# Substitutions in a nanobody against YgiN

The target is the quinol monooxygenase YgiN from Paraburkholderia: MKFTVLAAASFAAVALFSNAASAAQSETLAADPVYAVVHVDIEPPKVPDALPALRAFEAQAKQDPAVASIDILQQTGAENHFTLVEVLKSKAAYDAFVSRPYVRTLRETLQPILGGPFDERLHHVMP

The starting nanobody, numbered sequentially along its chain, is: QVQLVETGGGLVQPGGSLRLSCTASGFTFDFYQMTWYRQAPGKQRELVAVISPGGWMTNYTDSVRGRFTISRDNTKNMVYLQMNSLKPEDTAVYYCNVQDLDSWGQGTQVTVSS

Modelled complex:
């Protein structure tokens, strides 16, 4: 069995460098992200205590290399309920993220003021 | 198909300890929040403890806080409930459960009596 390799001279060399760079970026962008959707129910009188903690957490998560994006949503008409939409770059990034000191700080601050159990669900993008 | 098997229940004196285990199969275990429930005779099933998919966040009903510890081993598809300082009011059948999957095991009986 024989392979014929065509050497496309100078243009192929440029294309190969462009393809290598694109492949490297594509490999990085093709990571399998994890969407962590977290529902947090705060005791209604304690919402003022939760807001600064949620804002500080959001600011730090936006700088975290494990985090692709984060949105903290406050439910219209039930303002003691928050939904965190956290996009981690991979499952390994999620595992690193949940061990961050600032993430533990948020959870330690929120736990005594939860109005009910939290609900965290991990998702992958639908194939 | 989802299967949940609880073990480790038994008869224990007040102040004693038990460790419950739950073996899970039929789903991607480390993507799911896991919960322990209990049901005493004549009562509704009640939440006892919850643990996040990564194992880093836990919560407890007030009556067990400080006495019970939920944990998980994602490499073995196991969730645990360490129960210390047991009281007669902890007497119940204990069940593990998985978030959105409507599947229940047989449970394991815990009886605390002097």

All structures and binding outcomes here are computed predictions, and none comes from an assay.

1. What does lysine in place of Gln33 do in the nanobody's CDR1? Predicted binding is far weaker. Gln33 hydrogen-bonds to the backbone of the target's Phe118 and Glu120 and rests against Phe118, while the lysine variant has no reliable modelled placement. An amide can both donate and accept hydrogen bonds, which probably suits this backbone better than a charged group that only donates.

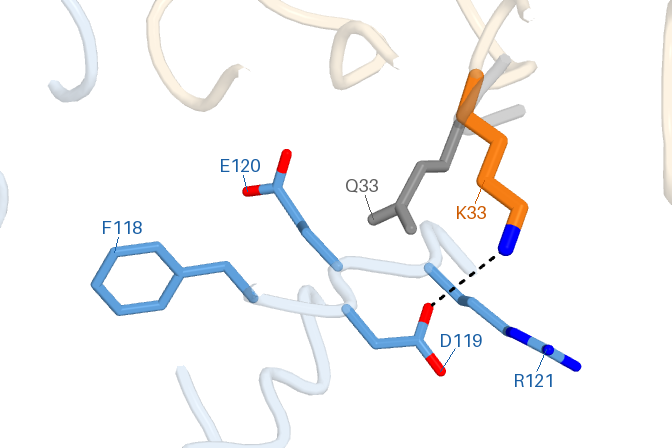
Lysine in place of Gln33 near Phe118 and Glu120, with the old side chain gray, the new one orange and the target's residues blue. Here and below, any dashes link polar atoms that lie close in one sampled model; some don't hold up in repeat predictions, and the text doesn't count them.

2. How does the starting design fare with phenylalanine in place of Pro53, in CDR2? Computed binding goes down sharply. The proline sits against the target's Glu120 and Leu122, and without it the complex cannot be modelled with confidence. The larger ring may not fit, or the loop may need proline's rigid backbone.

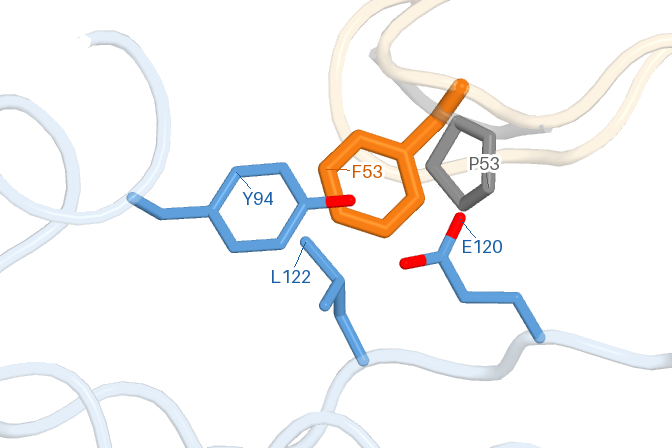
Phenylalanine in place of Pro53, with the target's Tyr94, Glu120 and Leu122.

3. What follows from asparagine in place of Asp30, in CDR1? The predicted effect is strongly negative. Asp30 forms a salt bridge with Lys91 on a target helix, and the variant finds no convincing docked position. Asparagine is nearly the same size but neutral, so the missing charge is the likely cause.

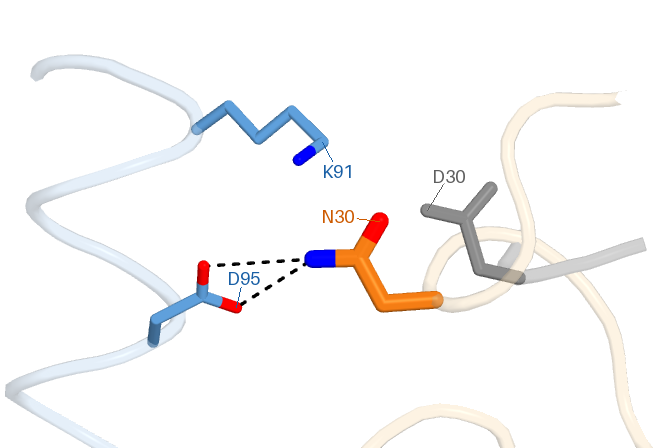
Asparagine in place of Asp30, with the target's Lys91 and Asp95.

4. Does valine in place of Met57, in CDR2, change anything? The variant is expected to be a much weaker binder. Methionine lies against the target's Leu114 and Phe118, whereas valine leaves the binding arrangement uncertain. Both are hydrophobic, so shape probably matters: valine is shorter and branches next to the backbone.

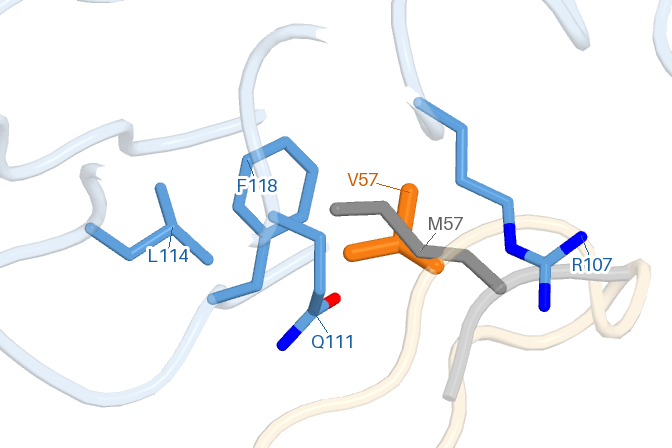
Valine in place of Met57, with the target's Arg107, Gln111, Leu114 and Phe118.

5. What happens with tryptophan in place of Pro53? This substitution is predicted to be very harmful. No dependable complex emerges to replace the one in which proline meets the target's Glu120 and Leu122. As with phenylalanine, either excess bulk or a less constrained loop could be responsible.

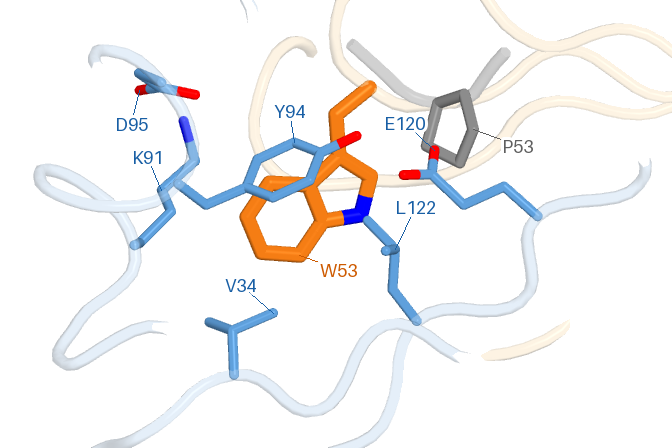
Tryptophan in place of Pro53, with the target's Tyr94, Glu120 and Leu122.

6. What is the effect of glutamate in place of Gln99, in CDR3? Predicted binding is about the same. Neither residue holds a lasting contact with the target, which may explain why the charge matters little. Elsewhere, the nanobody's Phe31 leaves Leu122, its Leu47 leaves Pro117 and its Gln33 loses the bond to Phe118's backbone, at no evident cost. The starting design remains the incumbent, the best so far.

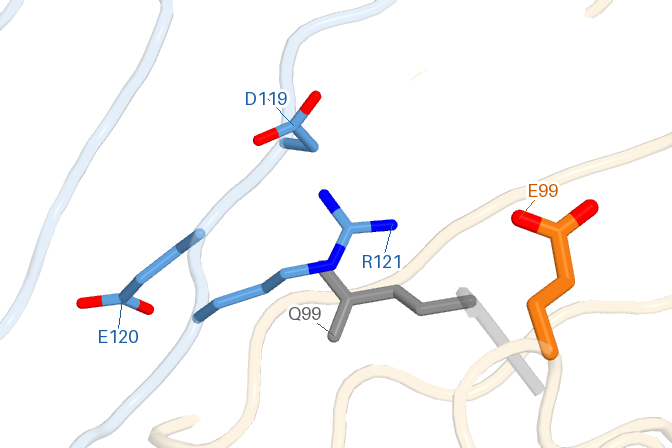
Glutamate in place of Gln99, with the target's Asp119, Glu120 and Arg121.

7. How does tyrosine in place of Gly54, in CDR2, turn out? Computed binding goes down a long way. The glycine backbone hydrogen-bonds to the target's Tyr94, and the variant cannot be positioned reliably. Such a close approach may leave no room for a ring, or the turn may require backbone angles that glycine adopts most easily.

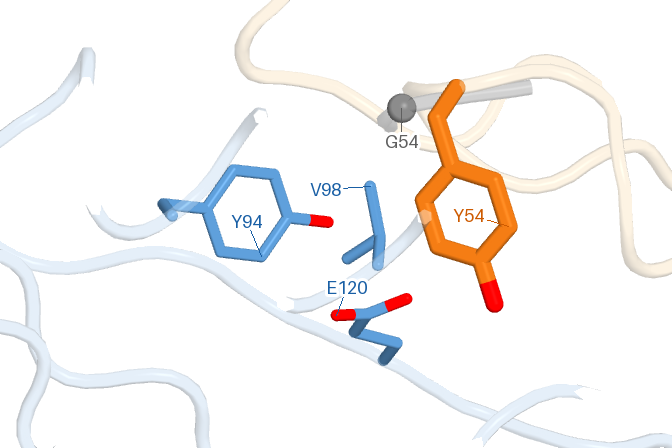
Tyrosine in place of Gly54, with the target's Tyr94, Val98 and Glu120.

8. What comes of tyrosine in place of Asp100, in CDR3? It is predicted to be harmless, with no real gain. Aspartate leans on the target's Arg121 and forms a salt bridge with it. Tyrosine also lies against Arg121 and hydrogen-bonds to both it and Asp119, apparently making up for the lost charge pair. The incumbent keeps Asp100.

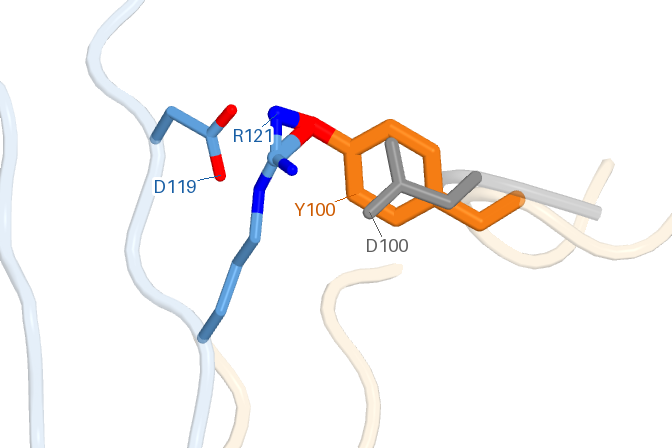
Tyrosine in place of Asp100, with the target's Asp119 and Arg121.

9. What does tryptophan in place of Phe31 do in CDR1? The variant is expected to be a stronger binder. Phenylalanine touches the target's Lys91 and Leu122, and tryptophan keeps both while also reaching Val34. The broader ring probably covers more nonpolar surface, outweighing the loss of the bond between the nanobody's Gln33 and Phe118's backbone. The design with Trp31 becomes the incumbent.

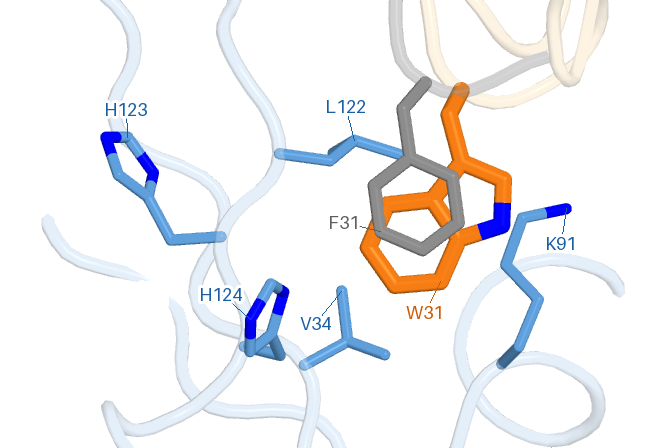
Tryptophan in place of Phe31, with the target's Val34, Lys91, Leu122, His123 and His124.

10. How does the incumbent respond to phenylalanine in place of Ile51, in CDR2? The predicted effect is negative. Isoleucine only grazes the target's Phe118, and phenylalanine makes no consistent contact with the target. The nanobody's neighbouring Val50 also comes away from Phe118. Position 51 usually points into the nanobody's own fold, so extra bulk may shift the residues around it.

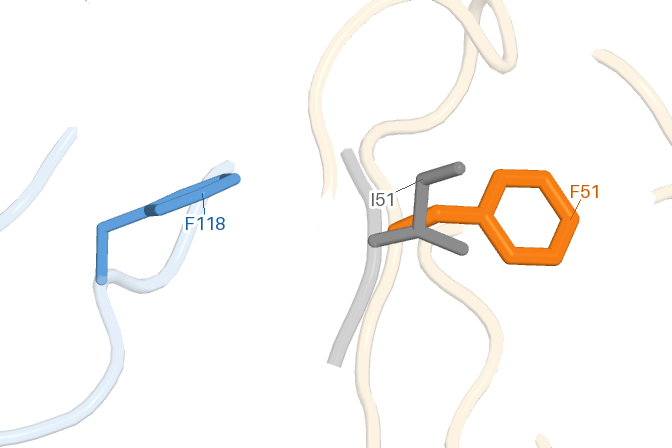
Phenylalanine in place of Ile51, with the target's Phe118.

11. What about asparagine in place of Ser52, also in CDR2? Predicted binding is weaker. Serine rests on the target's Phe118, and asparagine keeps that contact while adding packing and a hydrogen bond with Glu120. The nanobody's Gln33 also regains its bond to Phe118's backbone. These gains do not explain the decline, and Ser52 stays.

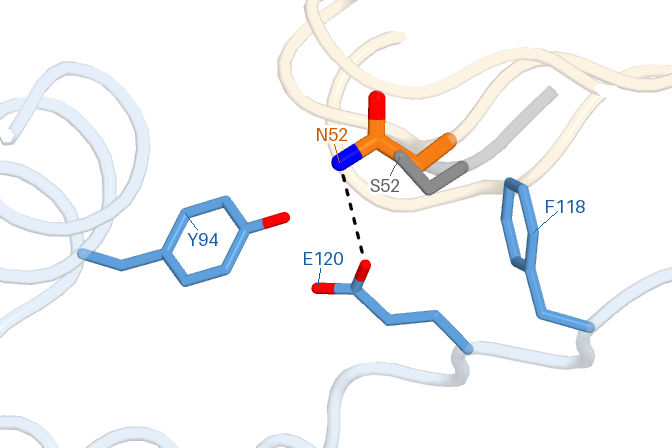
Asparagine in place of Ser52, with the target's Tyr94, Phe118 and Glu120.

12. Where does phenylalanine in place of Met57 lead? Computed binding goes up. Whereas methionine meets the target's Leu114 and Phe118, the ring settles against the helical residues Val98, Val103, Arg104 and Arg107. Valines and the long stems of arginines plausibly make a good seat for an aromatic group. Other nanobody residues adjust: Gln33 recovers its bond to Phe118's backbone but stops packing against Asp119, Gln99 bonds to Glu120's backbone, Val50 moves from Phe118 to Pro117, and Ser52 leaves Phe118. Phe57 joins Trp31 in the incumbent.

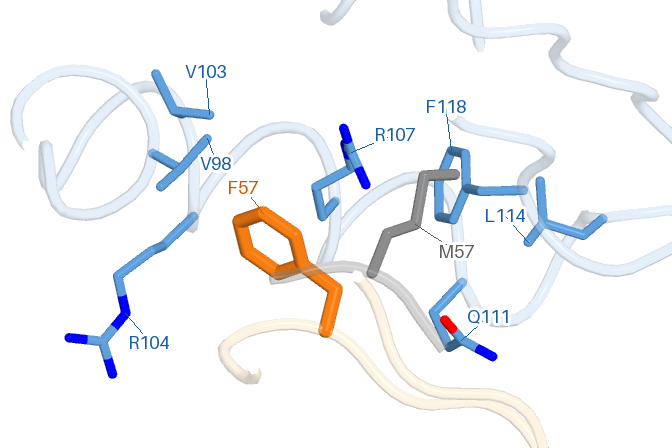
Phenylalanine in place of Met57, with the target's Val98, Val103, Arg104, Arg107, Leu114 and Phe118.

13. What is the result of alanine in place of Pro53? The variant is expected to be a far weaker binder. Alanine still touches the target's Leu122 but loses proline's contact with Glu120. Since a small side chain fares badly too, bulk alone cannot account for the pattern at this position. Proline's particular shape and its restraint on the loop are the likelier explanation.

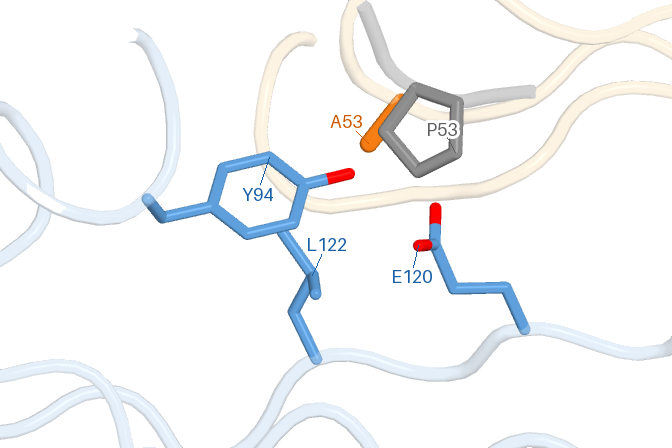
Alanine in place of Pro53, with the target's Tyr94, Glu120 and Leu122.

14. How does asparagine in place of Trp56, in CDR2, affect the design? The substitution is predicted to be helpful. In the incumbent, tryptophan lies against the target's Val98, Ser99 and Arg104. Asparagine packs only against Val98, but its backbone hydrogen-bonds to Arg104, while the nanobody's Asn59 loses touch with Pro117. With Phe57 now on the same helical patch, a smaller neighbour may let the loop sit better. Asn56 is carried forward.

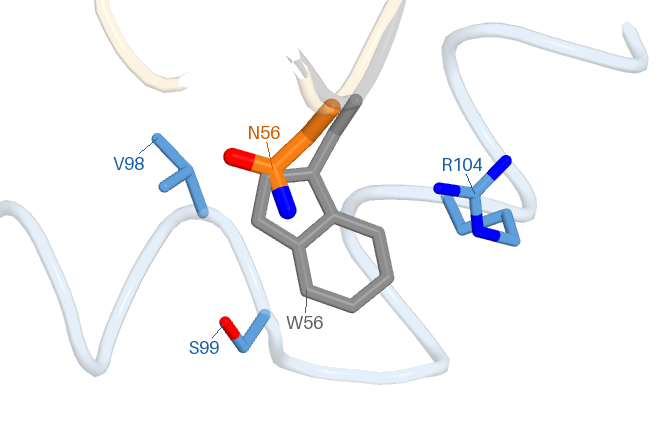
Asparagine in place of Trp56, with the target's Val98, Ser99 and Arg104.

15. What does alanine in place of Phe57 do? Computed binding goes down. Alanine touches the target's Arg107 and Phe118 but gives up the ring's contacts with Val98, Val103 and Arg104, and the nanobody's Asn56 loses its backbone bond to Arg104. The nanobody's Gly54 gains a backbone bond to Tyr94 and its Asn59 returns to Pro117, but these seem not to compensate for the vacated patch.

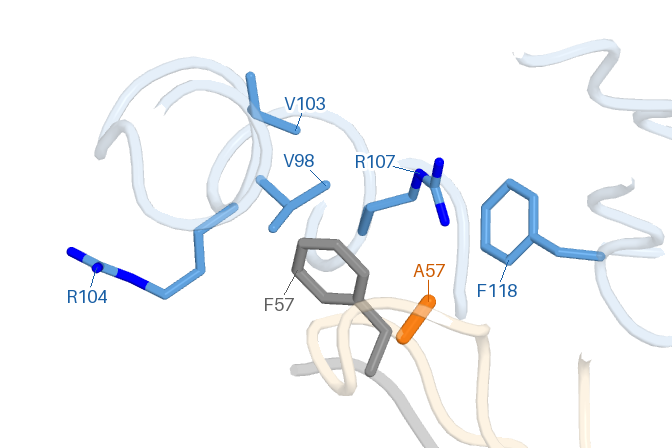
Alanine in place of Phe57, with the target's Val98, Val103, Arg104, Arg107 and Phe118.

16. What happens with threonine in place of Val50, at the start of CDR2? The predicted effect is neutral. Both side chains rest against the target's Pro117, and the nanobody's Asn59 picks up a contact there as well. Threonine has nearly valine's shape, which suggests that this spot tolerates a hydroxyl if the fit is preserved. Val50 stays in the incumbent.

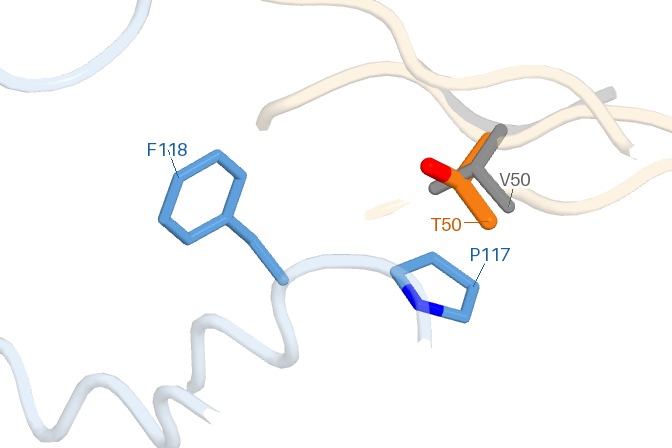
Threonine in place of Val50, with the target's Pro117 and Phe118.

17. How does the design fare with glutamate in place of Asn59, at the end of CDR2? Predicted binding is stronger. Asparagine touches the target's Gln111, whereas glutamate lies along the loop residues Pro117 and Phe118 and hydrogen-bonds to Phe118's backbone. Its extra length probably brings the carboxylate within reach of a backbone NH. Glu59 enters the incumbent.

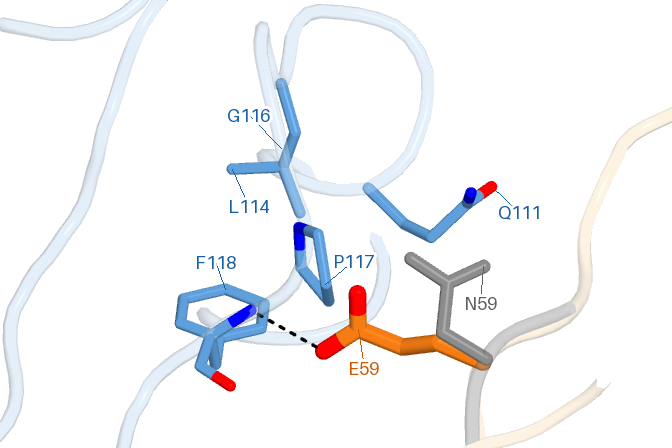
Glutamate in place of Asn59, with the target's Gln111, Pro117 and Phe118.

18. What follows from isoleucine in place of Phe57? It is predicted to be very harmful. Isoleucine keeps the target's Arg107 but loses Val98, Val103 and Arg104. The nanobody also loses Asn56's backbone bond to Arg104 and Gln99's hydrogen bond to Asp119. Valine and isoleucine both bring large setbacks here and alanine a milder one, so branching beside the backbone may be a liability, although these steps start from different incumbents.

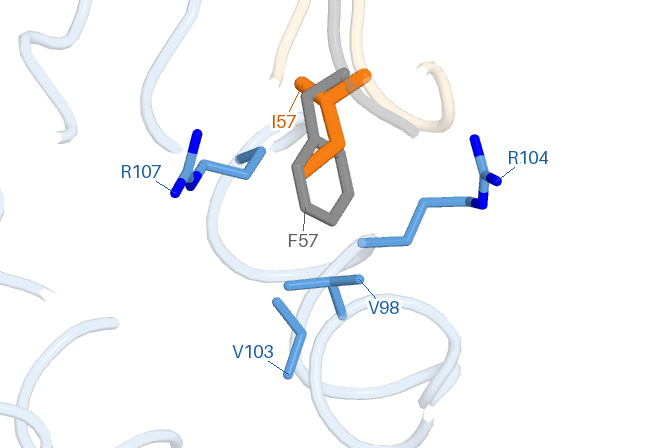
Isoleucine in place of Phe57, with the target's Val98, Val103, Arg104 and Arg107.

The best design overall comes from step 17 and carries Trp31, Asn56, Phe57 and Glu59. Its interface is modelled with confidence, and it is expected to be a much stronger binder than the starting nanobody.

Its sequence is: QVQLVETGGGLVQPGGSLRLSCTASGFTFDWYQMTWYRQAPGKQRELVAVISPGGNFTEYTDSVRGRFTISRDNTKNMVYLQMNSLKPEDTAVYYCNVQDLDSWGQGTQVTVSS

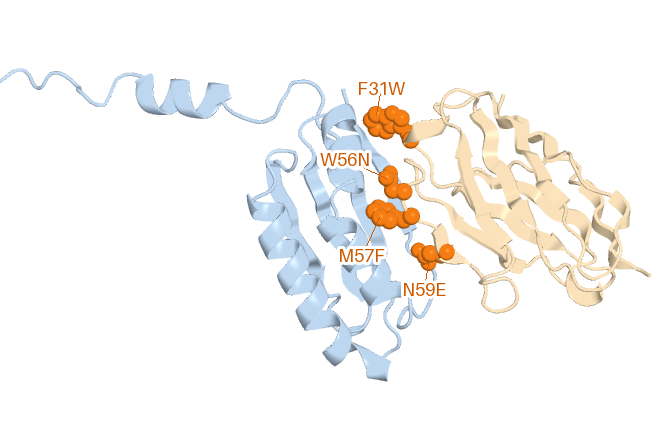
The final complex, with the target pale blue, the nanobody pale orange and the side chains that differ from the start as orange spheres.

What does this target want from a binder? The predictions favor aromatic side chains on two patches. The nanobody's Trp31 covers the target's Val34, Lys91 and Leu122, and in the final model also His123 and His124. The nanobody's Phe57 sits among Val98, Val103, Arg104 and Arg107, and does better beside a compact asparagine at 56 than beside tryptophan.

They also favor well-placed polar groups on the nanobody: glutamine at 33 for the backbone of the target's Phe118 and Glu120, glutamate at 59 for Phe118's backbone, and a negative charge at 30 opposite Lys91. CDR2 does best with proline at 53, and the residues at 51, 52 and 54 all outperform the larger replacements tried. There is more latitude at 50, 99 and 100, where threonine, glutamate and tyrosine, respectively, leave predicted binding about level.

The substitutions that the predictions argue against most are lysine at 33, loss of the charge at 30, replacement of Pro53, a bulky ring at 54, and valine or isoleucine at 57. Neither a larger side chain nor an extra hydrogen bond reliably raises predicted binding, which appears to depend on how well each residue fits its own part of the target.